The target is small ribosomal subunit protein bS6 from unclassified Actinomycetota.

Target sequence: MNKYELMLMLHPETAEERQAEIQARLRSTIEDGKGTIIGLDDWGRRKLAYEIKGQTDGLYSVHTFSAGPETLAEVERQLGITDEVMRFMTTRPPVRSPKPE

Starting binder: GEEEEEELEEIEEIAEEYLEQLEEIKEEALKRAGGKNTVMLLFLFENFKEYVEDFLASAKDMSFTVKEAELEDMKGAFENLKEQIEEVLERAQ

Here is the predicted structure of the unmutated complex.
């Protein structure tokens, strides 16, 4: 189990019901994989970063959770095929050094 | 000509200075964030870095007027980046 932060960017005109459906599916996938939802920071509609090759206007949220690597892969797969998801990015919190096994 | 090559080198030096400043700001911002909202910070840093690298890759094909306009846009984007970083850091409290 690792702690992850996932940035989710949805199309800016995604209806609230659809947003709720996407977030509920994300939660269900994590919990079905024995993970835990740690937090949600909902930024709302923002125009972040400089627009290079696409839109940076969207509905932004940061989802913090714990999951195994297989569960994270399934989360990313599901987001990758969800029409309203314009972009997502996942990172692990930094550690000072790798923990020995 | 020779003038265009000299102007291209100056523009590339200015753009590379932004990359250096970006790395300094990145190190400070990540330290200040204390492990919170790291994904947002990394998204902002990567986005600006890609912007500068894309500019540098295409600069040889730009007219002087286009290069100047793009560099002025980059200056504005860098100021906007700094404001967005502060917003992320405030939310990480």
């Amino acid at each position: 189990m690792n702690k992850y932060e996932l940035m989710l960017m949805l199309h800016p005109e995604t209806a609230e019901e659809r947003q709720a459906e996407i977030q509920a599916r994300l939660r269900s996938t994590i919990e079905d994989g024995k993970g835990t939802i740690i937090g949600l920071d909902d930024w709302g509609r923002r125009k972040l970063a400089y627009e290079i090759k696409g839109q940076t206007d969207g509905l932004y949220s940061v989802h913090t959770f714990s999951a195994g690597p297989e569960t994270l892969a399934e989360v990313e797969r599901q987001l990758g095929i969800t029409d309203e998801v314009m972009r997502f990015m996942t990172t692990r919190p930094p550690v000072r050094s790798p923990k020995p096994e | 000509g020779e003038e265009e090559e000299e102007e291209l080198e100056e523009i590339e030096e200015i753009a590379e200075e932004y990359l250096e400043q970006l790395e300094e700001i990145k190190e400070e911002a990540l330290k200040r964030a204390g492990g919170k909202n790291t994904v947002m910070l990394l998204f902002l840093f990567e986005n600006f870095k890609e912007y500068v690298e894309d500019f540098l890759a295409s600069a040889k094909d730009m007219s002087f007027t286009v290069k100047e306009a793009e560099l002025e846009d980059m200056k504005g984007a860098f100021e906007n980046l700094k404001e967005q970083i502060e917003e992320v850091l405030e939310r990480a409290q």

All structures and changes in binding here come from prediction, not from measurement.

## Design 1

G35K+V39H gives a large predicted loss. The binder's V39, in helix 2, sits against the target's strands at E5, M7, V62 and M89 to T91, while loop residue G35 only grazes the target. The variant cannot be placed reliably, so its contacts are unknown. A polar histidine plausibly suits this largely nonpolar patch poorly.

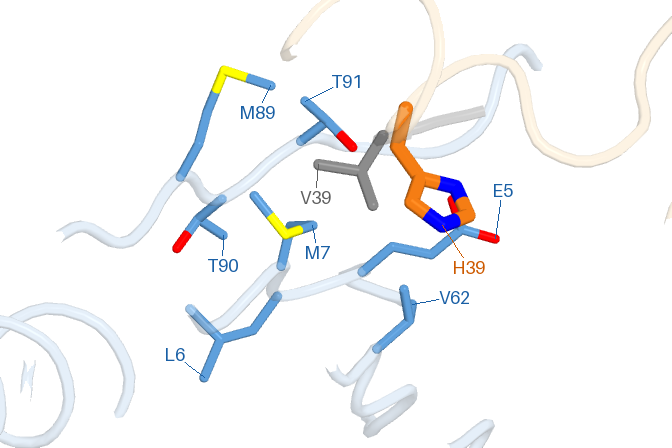
V39H beside target E5, M7, V62 and T91, with the old side chain gray, the new one orange and target residues blue. Throughout, dashed lines are the polar contacts of just the one model drawn; the text goes by what most predictions agree on, which may be fewer bonds.

## Design 2

With F43V+N47H, the modelled interaction gets weaker. In helix 2, F43 spans target M7, A49, Y60 and R87, whereas valine reaches only M7 and M89. H47 adds a hydrogen bond to target R87, which apparently cannot make up for the missing ring.

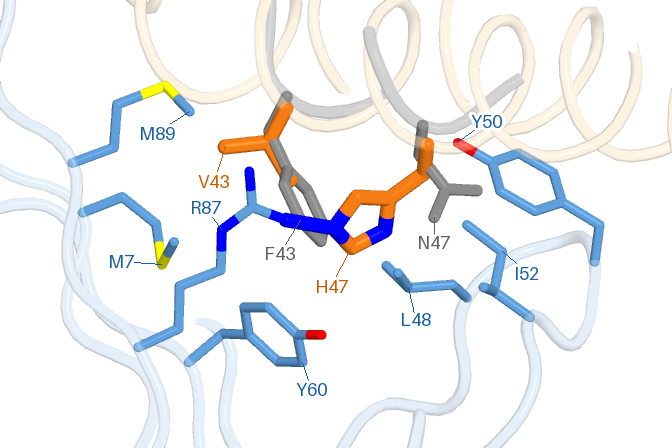
F43V+N47H with target M7, Y50, Y60 and R87.

## Design 3

L42W+F43A is expected to hurt. Alanine hardly reaches the surface that F43 covers, and the bulky W42 finds nothing beyond target T91, which leucine already touches. Lost packing at 43 is again the likely cost.

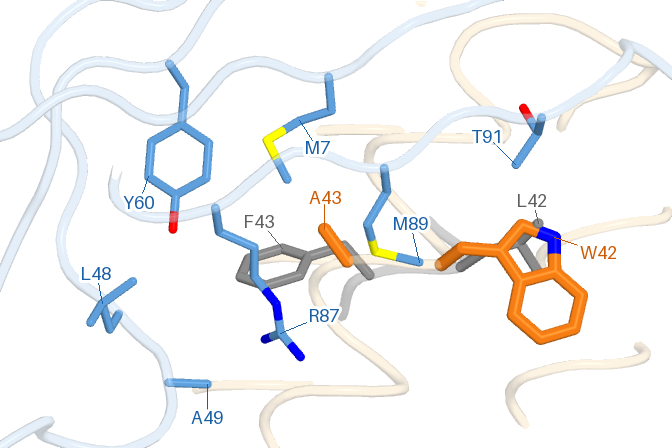
L42W+F43A with target M7, Y60, R87 and T91.

## Design 4

V39I+Q84I brings a predicted gain and becomes the template. I39 stays on target E5, M7, V62 and T91, adding L6 but leaving M89 and T90. In helix 3, Q84's hydrogen bonds to the target backbone at K47 and A49 give way to isoleucine packing along K47 to A49.

The binder shifts, losing its backbone hydrogen bonds to target E5, while F43 gains target M9 and M89. Better nonpolar fit seems to outweigh the lost bonds, though neither swap can be credited alone.

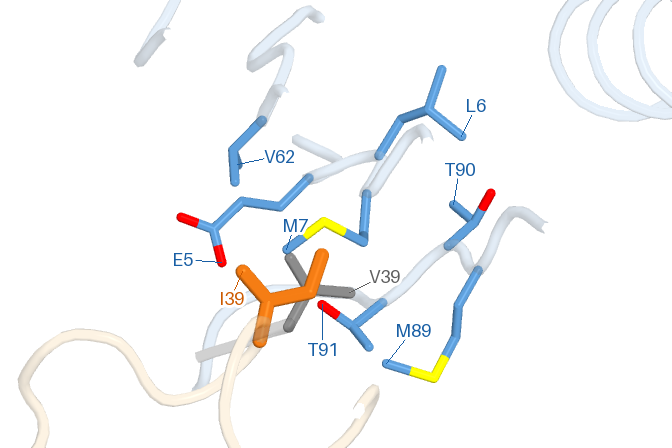
V39I with target E5, L6, M7, V62 and T91.

## Design 5

F43I+F48Y makes the modelled interaction much weaker. Isoleucine keeps target M7 and M89 but gives up M9, Y60, R87 and F88, suggesting that hydrophobicity cannot replace the reach of a flat ring. Further along helix 2, Y48 has less contact with target Y50 than F48 does.

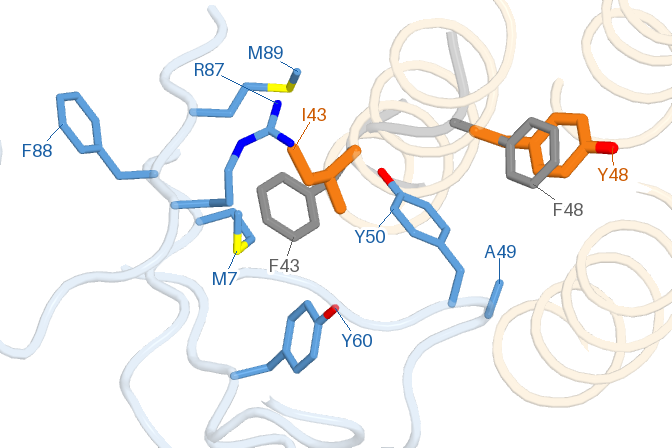
F43I+F48Y with target M7, Y50, Y60 and M89.

## Design 6

The result for F43Y+R91I is a predicted loss. Y43 hydrogen-bonds to target Y60, but the binder moves, the ring leaves target M9 and F88, and binder N47 loses its hydrogen bonds. In helix 3, I91 keeps arginine's contact with target W43 but cannot form its salt bridge to D41. Either swap could be responsible.

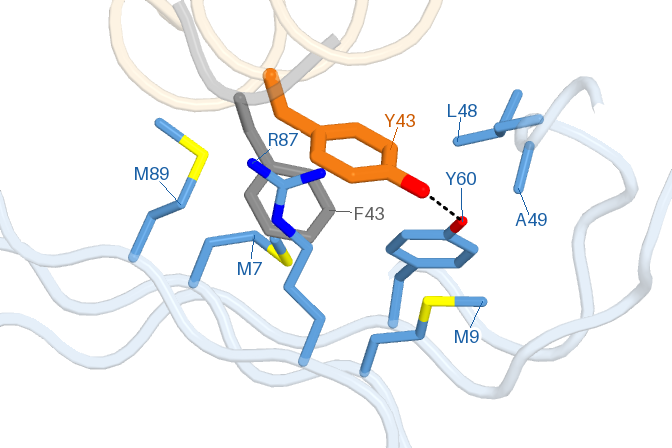
F43Y with target M7, M9, Y60 and R87.

## Design 7

I39H+A77Y is expected to hurt badly. Histidine replaces a well-packed aliphatic side chain, and tyrosine adds bulk where helix 3 skims target A49 and Y50. No dependable placement emerges. Design 1 shares both H39 and this outcome, making histidine the main suspect.

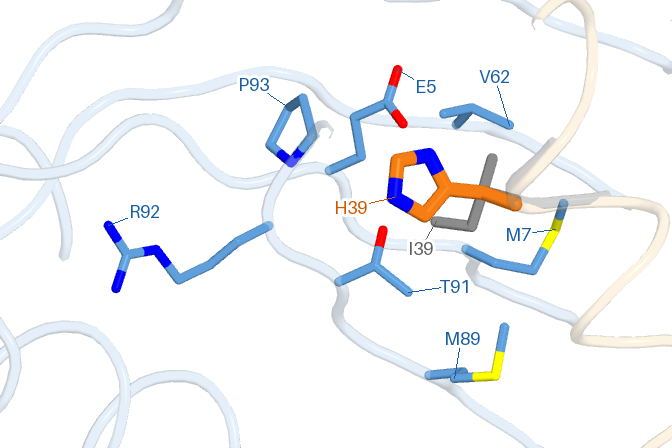
I39H laid onto the template's pose, with target E5, M7, V62 and T91.

## Design 8

The modelled interaction gets stronger with L44E+E90K, and this is the new template. In helix 2, L44 only brushes target Y60, whereas glutamate accepts a hydrogen bond from its hydroxyl. That bond is the likelier source of the gain, since binder position 90 has no lasting contact before or after, although its charge reversal could also matter.

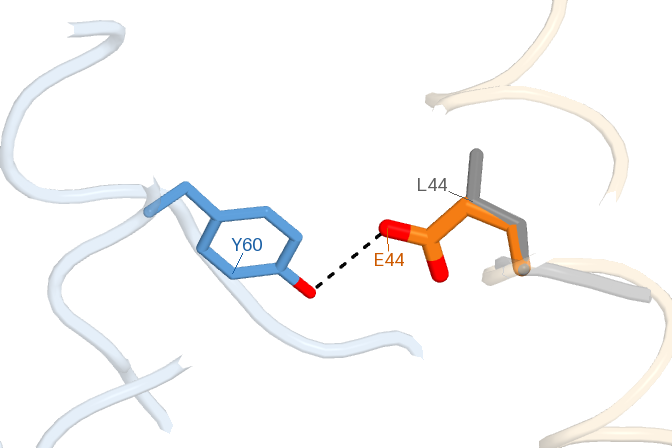
L44E with target Y60.

## Design 9

L42M+E44A produces a large predicted loss. Alanine cannot hydrogen-bond to target Y60, and binder F43 also loses target F88. M42, like the leucine it replaces, only skirts the target, so the result supports a role for E44.

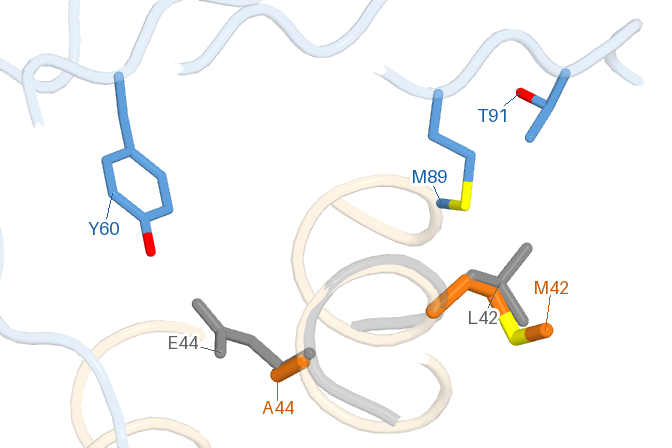
L42M+E44A with target Y60, M89 and T91.

## Design 10

With Y51V+R91I, the modelled interaction is far weaker. I91 again keeps target W43 and drops the salt bridge to D41. V51, in helix 2, still touches target Y50, though with a much smaller side chain than tyrosine. Both changes may contribute.

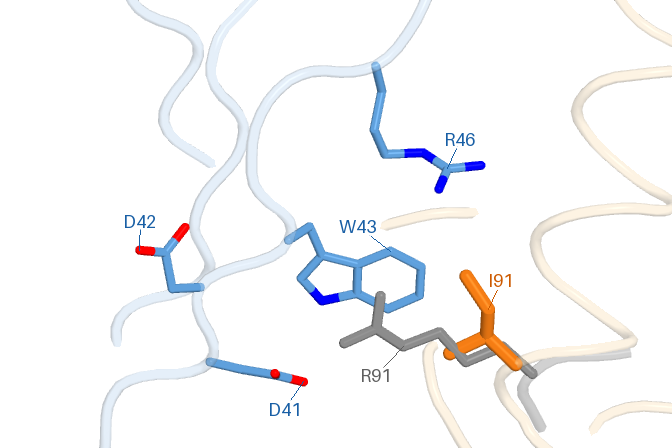
R91I with target D41, W43 and R46.

## Design 11

A large predicted loss follows F43W+I84Y. The binder's new tryptophan keeps all of phenylalanine's partners and hydrogen-bonds to target Y60. Y84, however, leaves target L48 and A49, and binder N80 loses its hydrogen bond to the A49 backbone. Tyrosine may be too large for this loop, though crowding by tryptophan is also possible.

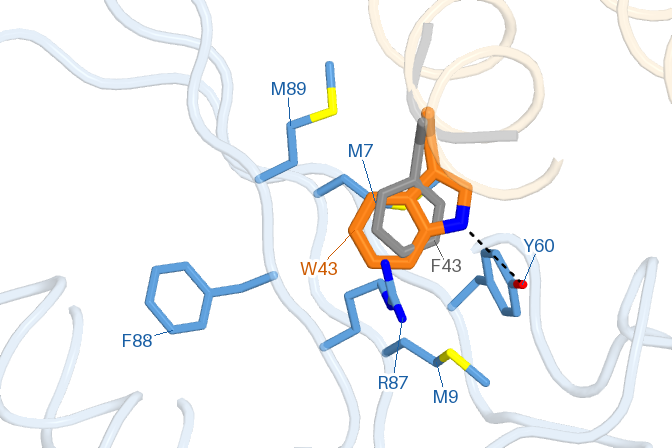
F43W with target M7, M9, Y60 and F88.

## Design 12

L42N+A77S leaves predicted binding about the same, and the template stays. N42 remains at the fringe near target M89, suggesting that this position need not be hydrophobic. S77 adds a hydrogen bond to the target's A49 backbone without evident net benefit.

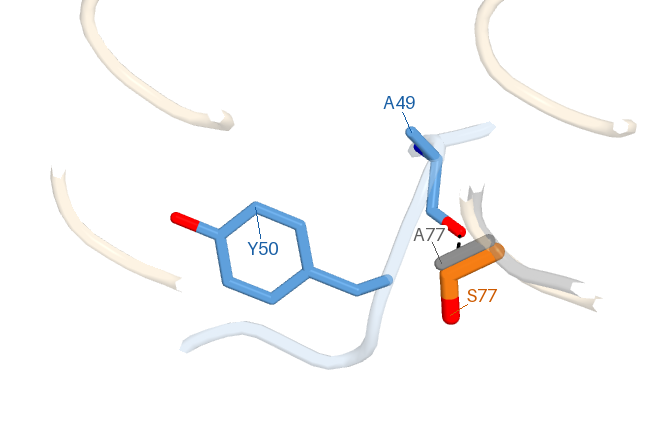
A77S with target A49 and Y50.

## Design 13

E50D+N80D is expected to hurt. In helix 2, the shorter D50 retains the salt bridge to target R87. In helix 3, D80 still touches target A49 but loses the hydrogen bond to its backbone. Aspartate lacks asparagine's amide donor, which probably explains the decline.

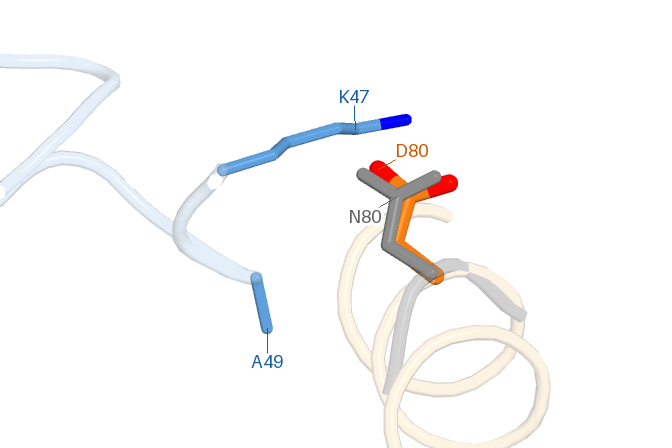
N80D with target K47 and A49.

## Design 14

For N37M+Y51L, the modelled interaction is essentially unchanged, so neither swap is kept. M37, in the loop before helix 2, rests on target W43 as asparagine does, and L51 still meets target Y50. Binder R91 loses its salt bridge to target D41 here, so that bond alone may not explain the losses with R91I.

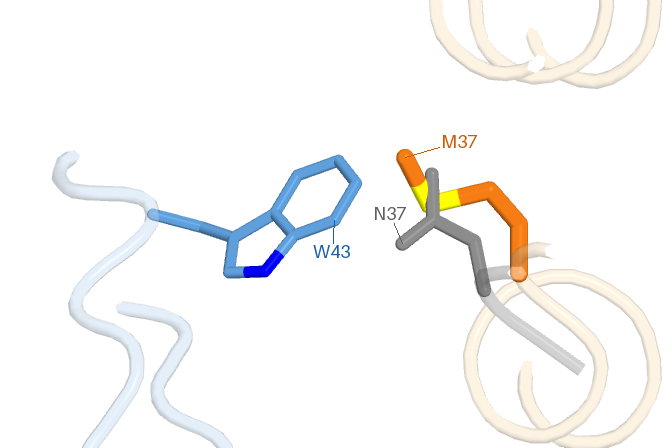
N37M with target W43.

## Design 15

A77L+R91G weakens the modelled interaction sharply. Glycine gives up both target D41 and W43 and may destabilize helix 3. L77 reaches target Y50, but binder N80 loses its hold on A49, perhaps displaced by the added bulk.

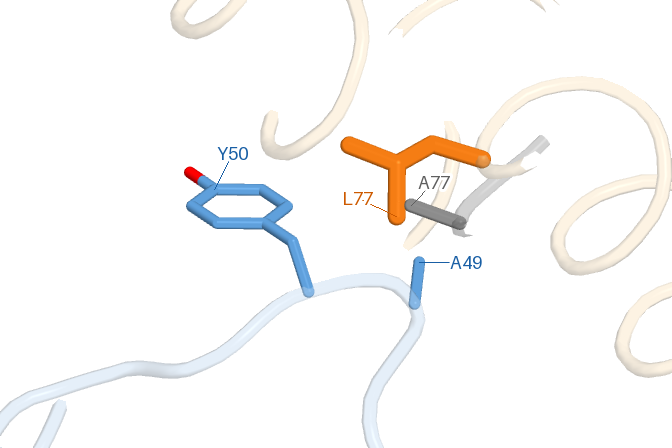
A77L with target A49 and Y50.

## Design 16

F48Y+E50L is expected to help and becomes the template. Y48 makes only glancing contact with target Y50, L50 gives up the salt bridge to target R87, and binder M40 newly touches target R46. These contacts do not readily explain the gain. F48Y's presence here does point to F43I as the problem in design 5.

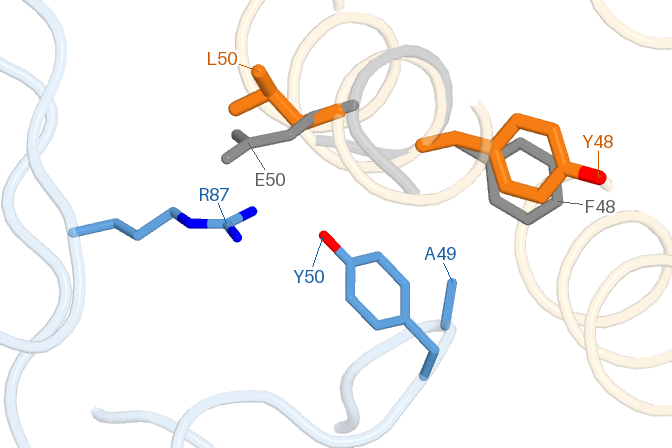
F48Y+E50L with target A49, Y50 and R87.

## Final design

Design 16 is the best overall, carrying V39I+L44E+F48Y+E50L+Q84I+E90K. Its interface is modelled with confidence and shows a large predicted gain over the start.

Final binder: GEEEEEELEEIEEIAEEYLEQLEEIKEEALKRAGGKNTIMLLFEFENYKLYVEDFLASAKDMSFTVKEAELEDMKGAFENLKEIIEEVLKRAQ

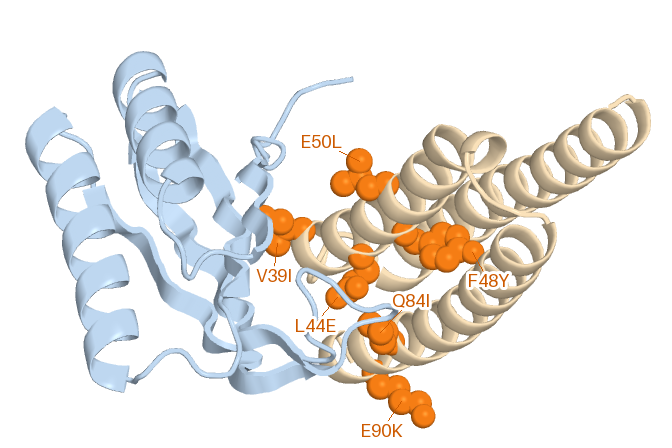
The final complex, with the target pale blue, the binder pale orange and side chains that differ from the start as orange spheres.

## What the target wants

Swaps were always paired, so single-position preferences are inferences. The predictions favor a nonpolar core on binder helix 2, with I39, M40 and F43 covering the target's strands around M7, Y60, V62 and M89. Every design replacing F43, with something smaller or larger, is predicted to bind more weakly. Beside this core, they favor a hydrogen-bond acceptor, E44, for target Y60.

Along the target's L48 to Y50 loop, the predictions favor aliphatic I84, a hydrogen-bond donor such as N80, and tyrosine or leucine at binder 51. Binder N47 hydrogen-bonds to target Y50 and R87. At the end of helix 3, E87 pairs with target R46, V88 rests on target W43, and R91, best retained, reaches both D41 and W43.

Binder positions 37 and 42 appear tolerant, and 50 need not be acidic. The predictions argue against histidine at 39, alanine at 44, valine at 51, aspartate at 80, tyrosine at 84 and bulky side chains at 77.